Client: How can a nanobody grip a site where prolines and other nonpolar side chains lie among charged groups and exposed backbone?

Consultant: It must cover the greasy surface without leaving buried polar groups unpaired. That is the problem posed by this PAS domain-containing protein from Oryzomonas sp. All structures and binding effects here are computed, and none has been measured.

Client: The target is: MNQTHNSLLRSLLDSSPDACLLIENNRFIKCNQAAVAMLSADSKDQVYNTHPSEISPPVQPDGRNSHEKAEELLTQLDTAGSLRFEWMHKRRNGEPFHVDVSLTLLRDGDRNLIYTVWHDIAGL

The starting nanobody, numbered sequentially like the target, is: QVQLVESGGGLVQAGGSLRLSCAASGFTNRNSILWWYRQAPGKEREWVAAILDGGPYKWYADSVKGRFTISRDNAKNTVYLQMNSLKPEDTAVYYCNVRARPEGGKFEGYWGQGTQVTVSA

The predicted pose of the binder on its target:
């Protein structure tokens, strides 16, 4: 029954040119191939169960600690419902890069999920 | 107007050294990152190093760690790439890149014209 819906959802996510990811309990639980490509990762498994700061430099360009800043933004989302901001992630080879991030809070029954989209705004 | 000018390239024998410069102007410099990339004939552009202005953070590709050092002179708004123990595979055009907001503009990536480095065996 849900196999057709899951296949369609997967196809839609993987057809997007933007990196699309889901976060639960402050860790990534799902992403599309565009996210894998943007991070220069070998597979989605390298993204799953990581905190957003684990794929970021230790500090953001404003000098703030990446882990603390990410936790603060995820907490602010509970009241804001959505946020948009600039962030610096790092690729698997260590290269830092800028993204434009959107976060949207999704409530699925008792689950609090966060849908995030990254647009790479640095480089070419 | 954002401008990046690379200089310091040239011909050097393997084991030698060169110091590249990237002079930057025309943007707000605070908390900016400057990247060095290189591109050899017939290959894709390759990231080399990056430096964050306003803090101690520097990043290097594995292929250059221990041989290249990136540094910044804030008074001159210039970033340097000191390249030691050069190898023939370091032969490439070297580009600097910055993401910056020109006055009245939006955050965009800007590239210099590049400087050729040739390392002979």
């Amino acid at each position: 029954m849900n196999q057709t819906h899951n296949s369609l959802l997967r196809s839609l996510l993987d057809s997007s040119p933007d990196a699309c990811l889901l976060i639960e309990n402050n860790r990534f639980i799902k992403c599309n191939q565009a996210a894998v490509a943007m991070l220069s990762a070998d597979s989605k498994d390298q993204v799953y169960n990581t905190h957003p700061s684990e794929i970021s430099p230790p500090v953001q360009p404003d000098g703030r600690n990446s882990h603390e800043k990410a936790e603060e933004l995820l907490t602010q989302l509970d009241t804001a419902g959505s946020l948009r901001f600039e962030w610096m992630h790092k690729r698997r080879n260590g290269e830092p890069f800028h993204v434009d991030v959107s976060l949207t809070l999704l409530r699925d029954g008792d689950r609090n999920l966060i849908y995030t989209v990254w647009h790479d705004i640095a480089g070419l | 107007q954002v401008q990046l000018v690379e200089s310091g390239g040239g011909l050097v024998q393997a084991g030698g050294s060169l110091r590249l410069s990237c002079a930057a102007s025309g943007f707000t410099n605070r908390n900016s990152i400057l990247w060095w990339y290189r591109q050899a004939p017939g290959k894709e552009r390759e990231w080399v190093a990056a430096i964050l202005d306003g803090g101690p953070y520097k990043w290097y590709a594995d292929s250059v760690k221990g041989r290249f050092t990136i540094s910044r002179d804030n008074a001159k708004n210039t970033v340097y790439l000191q390249m030691n123990s050069l190898k023939p595979e370091d032969t490439a055009v070297y580009y600097c890149n910055v993401r910056a907001r020109p006055e009245g503009g939006k955050f965009e990536g800007y590239w210099g014209q590049g400087t050729q480095v040739t390392v002979s065996a």

Each step alters the template, the best design so far. Which is predicted to bind more tightly, the starting template or a variant with arginine in place of Trp35 and histidine in place of Gly109?

Consultant: The template, by far. Its Trp35, in CDR1, lies against target Pro96 and His98 and hydrogen-bonds to the Pro96 backbone, while Gly109 in CDR3 has no lasting contact. The variant finds no reliable binding position. Exchanging a broad ring for a charge may be costly, though the histidine could share the blame.

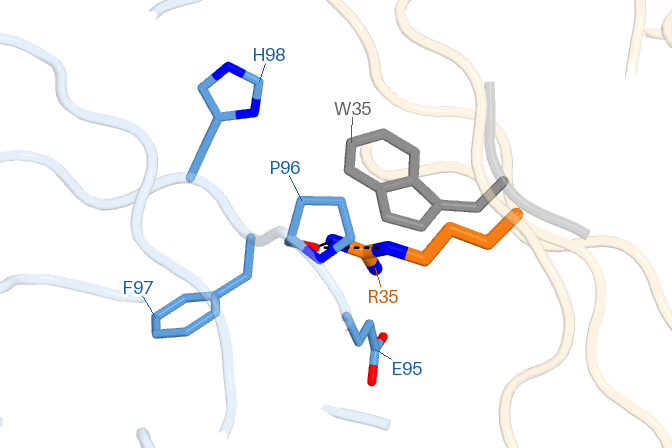
Arginine in place of Trp35 near target Pro96 and His98, with old side chains gray, new ones orange and target residues blue. Here and below, any dashes link polar atoms that lie close in one sampled model; the description keeps to bonds found in a majority of the models.

Client: True or false: alanine in place of Ile33, with asparagine in place of Asp53, strengthens predicted binding.

Consultant: True, and both enter the template. Ile33 in CDR1 rests on target Met88. Alanine only grazes it, but binder Trp35 and Leu52 now reach that methionine, perhaps because they have more room. Position 53 in CDR2 loses its charge and begins to brush target Pro61. Either substitution could be responsible.

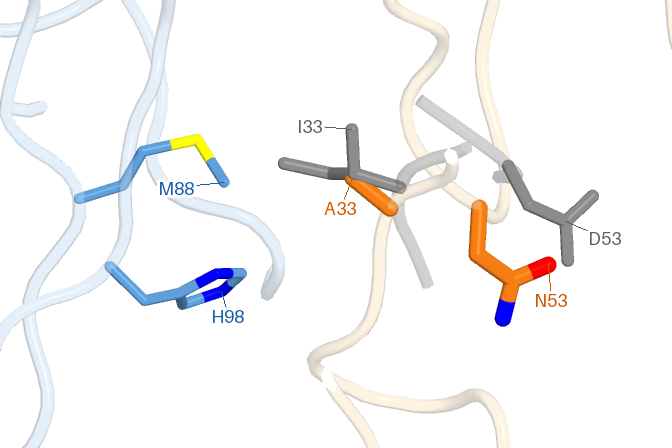
Alanine in place of Ile33 and asparagine in place of Asp53, with target Met88 and His98.

Client: Take asparagine in place of Leu52, glycine in place of Pro56, tyrosine in place of Phe107 and arginine in place of Glu108. Do they help or harm?

Consultant: They harm predicted binding greatly, leaving no trustworthy model of the complex. In the template, CDR2's Leu52 covers target Met88 and CDR3's Phe107 meets target Glu86, His98 and Ile121, while binder Pro56 and Glu108 make little or no contact. Losing leucine's nonpolar surface is one possible cause among several.

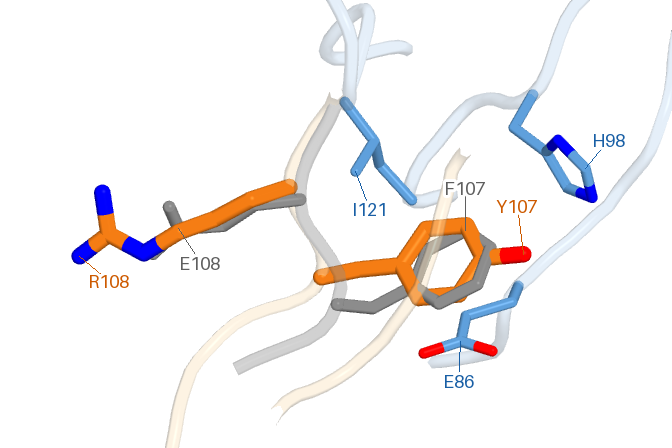
Tyrosine in place of Phe107 and arginine in place of Glu108, overlaid on the earlier pose beside target Glu86, His98 and Ile121.

Client: Does arginine in place of Phe107 reduce the predicted affinity?

Consultant: No, it raises it, so we keep it. Arginine preserves the packing against target Glu86, His98 and Ile121 and adds a salt bridge to Glu86. Its long stem and positive tip seem suited to a patch that is both nonpolar and acidic.

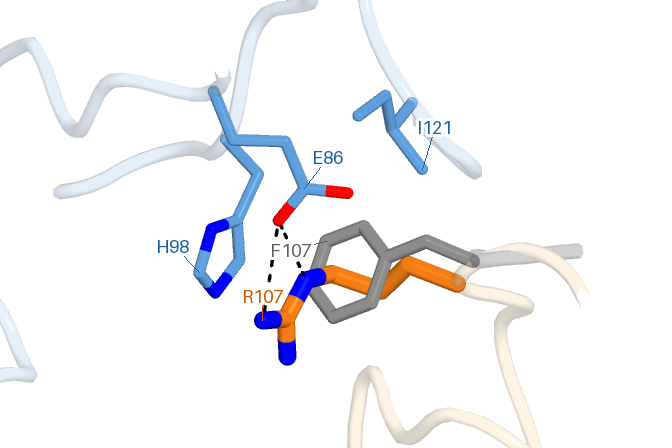
Arginine in place of Phe107, with target Glu86, His98 and Ile121.

Client: Compare the template with valine in place of Tyr57 plus tyrosine in place of Arg107. Which should bind more tightly?

Consultant: The template, by a wide predicted margin. Tyr107 hydrogen-bonds to target Glu86, but gives up the salt bridge and the packing on His98 and Ile121. In CDR2, the smaller valine holds target Val59 but loses Pro58. Both losses may matter.

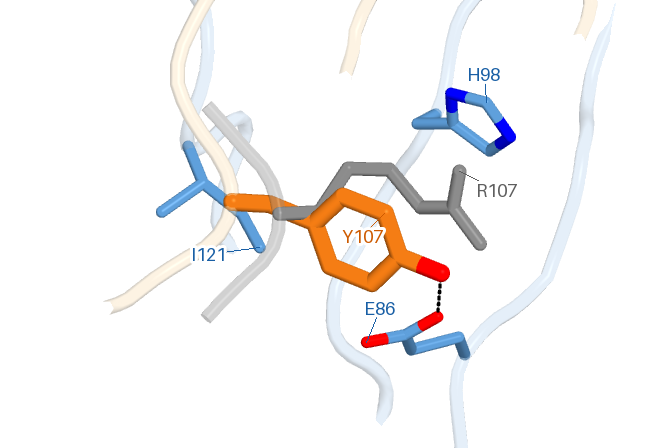
Tyrosine in place of Arg107, with target Glu86, His98 and Ile121.

Client: True or false: asparagine in place of Gly54, with lysine in place of Arg99, improves modelled binding.

Consultant: True, and this becomes the template. Lys99 in CDR3 retains arginine's contact with target His98 and also reaches Ala122, while binder Ser32 gains a hydrogen bond to His98. Position 54 has no stable contact before or after. The slimmer lysine may fit better, but its effect is not isolated.

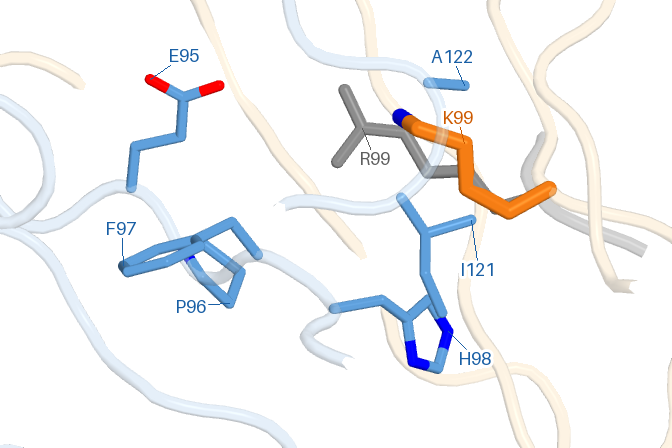
Lysine in place of Arg99, with target residues including His98 and Ala122.

Client: Tell me plainly whether serine in place of Leu52, aspartate in place of Tyr57, isoleucine in place of Arg107 and alanine in place of Glu108 help or harm.

Consultant: They are predicted to harm severely, and no dependable pose emerges. The substitutions remove the leucine on target Pro61 and Met88, the ring on target Val59 and the arginine paired with Glu86. Binder Glu108 only skims the surface. The damage cannot be apportioned.

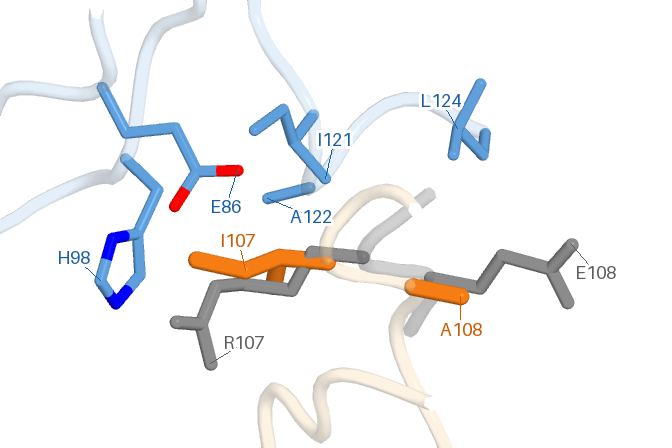
Isoleucine in place of Arg107 and alanine in place of Glu108, near target Glu86, His98, Ile121 and Ala122.

Client: Does isoleucine in place of Arg107 reduce affinity on its own?

Consultant: Yes, sharply, in the predictions. Isoleucine still touches target Glu86 and Ile121, but the salt bridge and His98 contact disappear. Binder Ser32 also loses its bond to His98, and Asn31 leaves target Asp62. Reach and charge both appear valuable at 107.

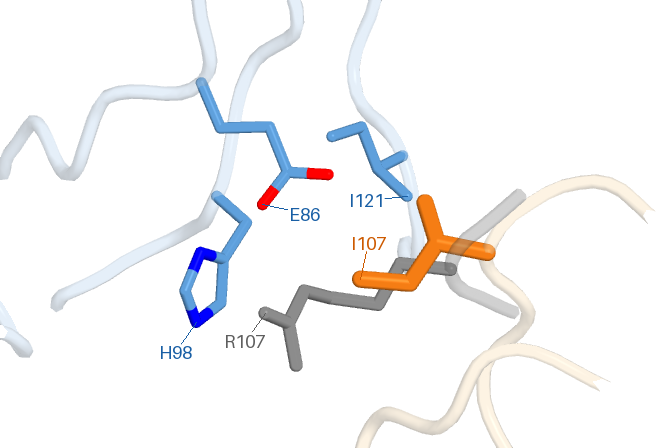
Isoleucine in place of Arg107, with target Glu86, His98 and Ile121.

Client: Which is expected to hold tighter, the template or a variant with asparagine in place of Ser32 and lysine in place of Gly109?

Consultant: The template is. Asparagine in CDR1 drops serine's hydrogen bond to target His98. Where glycine grazes Ala122, lysine skims the target from Asp120 to Leu124 without settling, and binder Trp111 loses Leu124. The added bulk may disturb the fit.

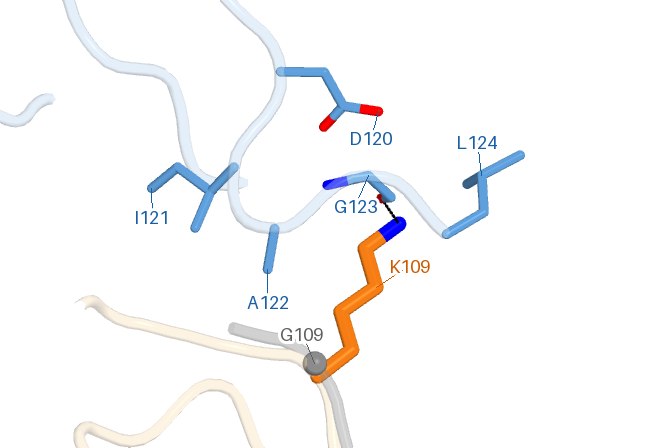
Lysine in place of Gly109, beside target Asp120 through Leu124.

Client: True or false: phenylalanine in place of Leu52, with lysine in place of Arg101, strengthens binding.

Consultant: False; predicted binding is essentially unchanged, so the template stays. Phenylalanine keeps leucine's contacts with target Pro61 and Met88 and spreads onto Pro57, Val59, Gln60 and Pro96. In CDR3, however, Lys101 lacks arginine's salt bridge to target Glu86. A gain and a loss may cancel.

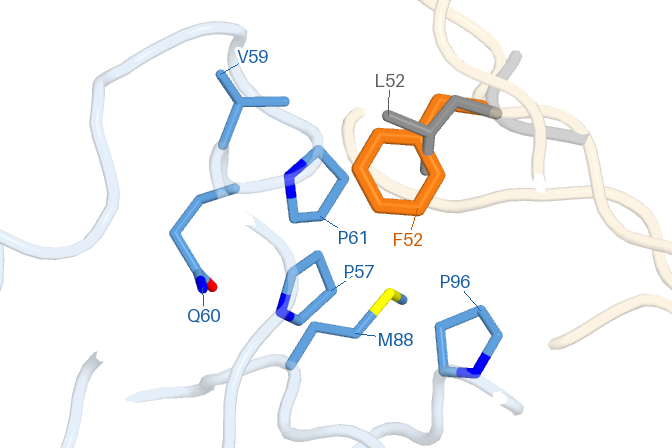
Phenylalanine in place of Leu52, with target Pro57, Val59, Gln60, Pro61, Met88 and Pro96.

Client: Do tyrosine in place of Leu52, valine in place of Trp59, lysine in place of Arg101 and aspartate in place of Glu103 help or harm?

Consultant: They help predicted binding, and all are carried forward. Tyr52 leaves target Met88 to lie along Val59, Gln60 and Pro61, and hydrogen-bonds to the target's Val59 backbone. The binder's own Val59 keeps target Pro96 but gives up Pro57, which binder Tyr57 takes over. This time Lys101 preserves the Glu86 salt bridge, while position 103 stays off the interface. Tyrosine's combination of ring and hydroxyl is a plausible contributor, though not a proven one.

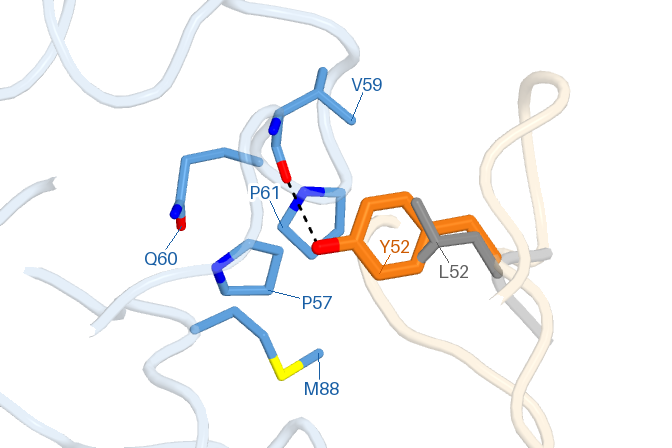
Tyrosine in place of Leu52, with target Pro57, Val59, Gln60, Pro61 and Met88.

Client: Is affinity reduced by aspartate in place of Asn31, lysine in place of Tyr52, isoleucine in place of Val59 and tyrosine in place of Lys99?

Consultant: Yes, predicted affinity falls steeply, with no convincing pose. Aspartate brings a like charge toward target Asp62, where Asn31 sits, and lysine removes the ring along the target's loop. Larger groups also replace the binder's Val59 on target Pro96 and Lys99 on His98 and Ala122. Any of these could contribute.

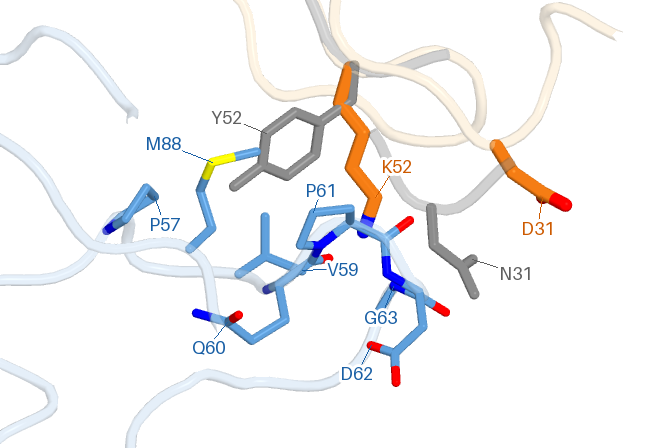
Lysine in place of Tyr52 and aspartate in place of Asn31, overlaid on the earlier pose near target Val59 through Asp62.

Client: Compare alanine in place of Ser32 with the template. Which binds more tightly?

Consultant: Neither; the predictions look equivalent, and serine stays. Alanine trades the hydrogen bond to target His98 for packing on Pro61, and binder Asn31 loses target Asp62. That hydrogen bond therefore seems dispensable.

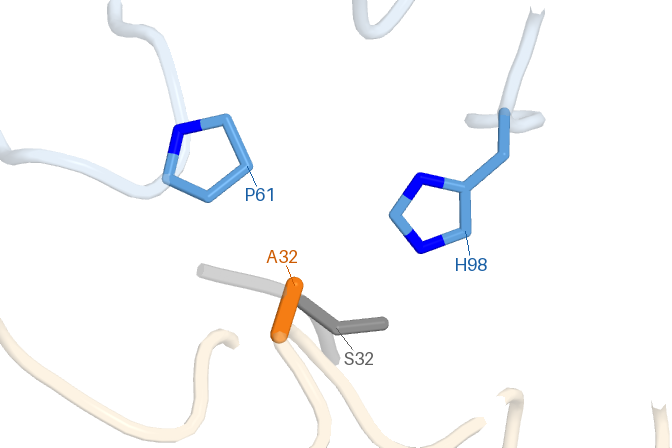
Alanine in place of Ser32, with target Pro61 and His98.

Client: True or false: aspartate in place of Asn54 strengthens binding.

Consultant: False; modelled binding hardly moves, and we keep asparagine. Both side chains merely brush target Pro61, so this CDR2 position is probably exposed enough to tolerate a charge.

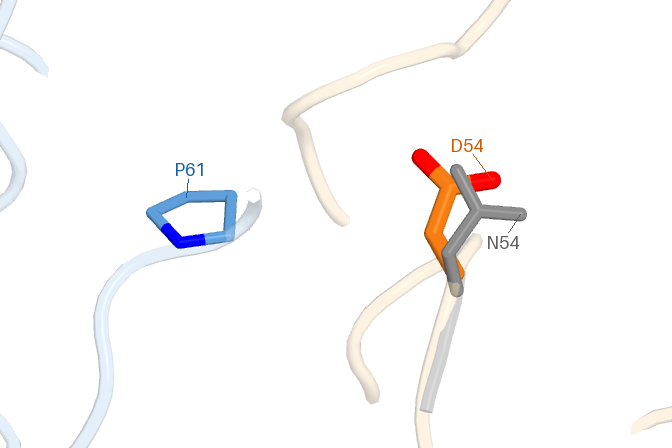
Aspartate in place of Asn54, beside target Pro61.

Client: Tell me whether tyrosine in place of Ser32, with methionine in place of Tyr57, helps or harms.

Consultant: The pair harms predicted binding. Tyr32 loses the bond to target His98 and finds no steady partner. Methionine keeps target Val59 but loses Pro57 and Pro58, which may prefer a flat ring. Since alanine is tolerated at 32, the missing hydrogen bond alone is an unlikely explanation.

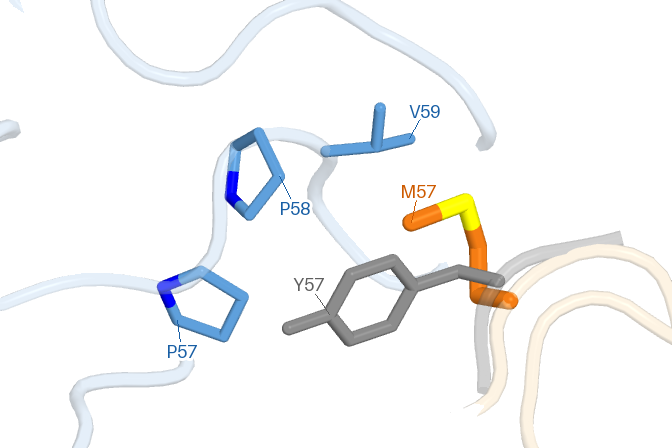
Methionine in place of Tyr57, with target Pro57, Pro58 and Val59.

Client: Does lysine in place of Tyr52, with alanine in place of Gly109, lower the expected affinity?

Consultant: Yes, greatly. Lysine still touches target Val59 and shifts the backbone hydrogen bond to Gln60, but no longer packs against Gln60 or Pro61. Binder Tyr57 also loses target Val59. Ala109 settles on target Ala122, where glycine only grazes it. The lost ring is a likely cause, though the alanine is not cleared.

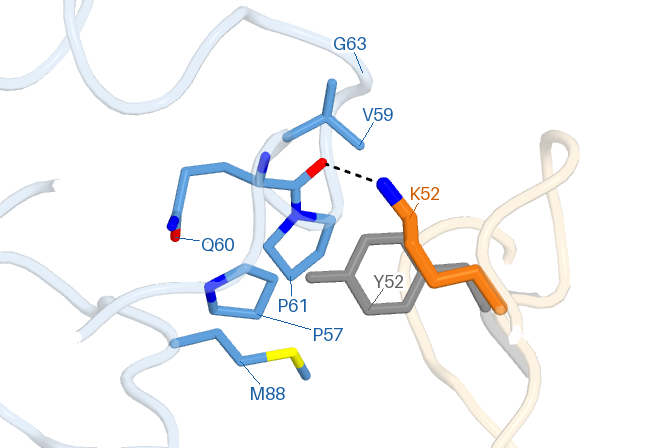
Lysine in place of Tyr52, with target residues including Val59, Gln60 and Pro61.

Client: Which is predicted to bind better, the template or a variant with asparagine in place of Tyr52 and tryptophan in place of Val59?

Consultant: The template. Asparagine loses tyrosine's backbone hydrogen bond and scarcely reaches target Pro61. Tryptophan keeps target Pro96 and reclaims Pro57 from binder Tyr57. Earlier templates carry that tryptophan, so suspicion falls more on position 52.

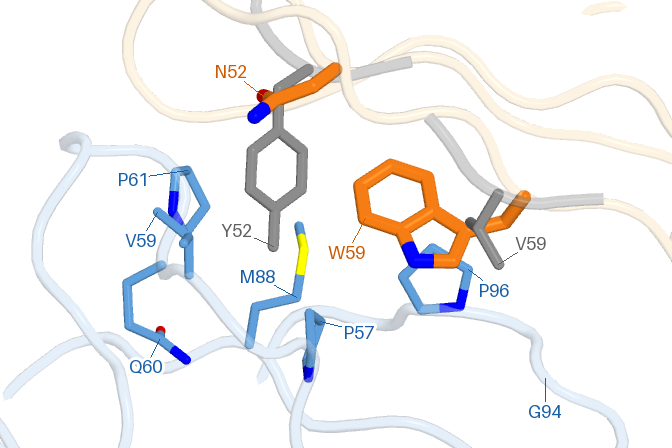
Asparagine in place of Tyr52 and tryptophan in place of Val59, with target residues including Pro57, Pro61 and Pro96.

Client: Which design comes out best overall?

Consultant: The template that introduces Tyr52, predicted to bind far better than the start, with a confidently modelled interface. It carries Ala33, Tyr52, Asn53, Asn54, Val59, Lys99, Lys101, Asp103 and Arg107. Its sequence is: QVQLVESGGGLVQAGGSLRLSCAASGFTNRNSALWWYRQAPGKEREWVAAIYNNGPYKVYADSVKGRFTISRDNAKNTVYLQMNSLKPEDTAVYYCNVKAKPDGGKREGYWGQGTQVTVSA

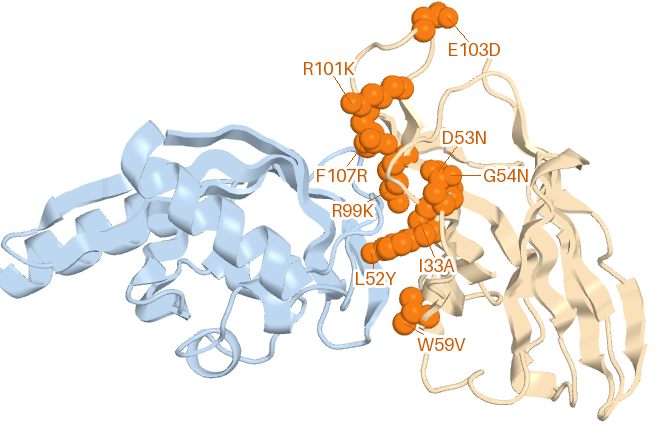
The final complex, with the target pale blue, the binder pale orange and side chains that differ from the start as orange spheres.

Client: So what does this target want from a binder?

Consultant: The predictions favor an aromatic face over the target's stretch from Asn93 to Pro96, supplied by binder Trp35, Tyr37 and Trp47, with hydrogen bonds to Glu95 and the Pro96 backbone. Of these, only Trp35 is ever varied. They favor tyrosines at binder 52 and 57 along the target's loop from Pro57 to Pro61, and long, positive side chains in CDR3: Arg107 and Lys101 for target Glu86, and Lys99 against His98. Arg107 has the clearest support, from single substitutions.

They disfavor isoleucine at 107. On the weaker evidence of combined substitutions, avoid small polar or charged residues at 52, removing the rings at 35 or 57, and enlarging 109 or adding bulk at 32.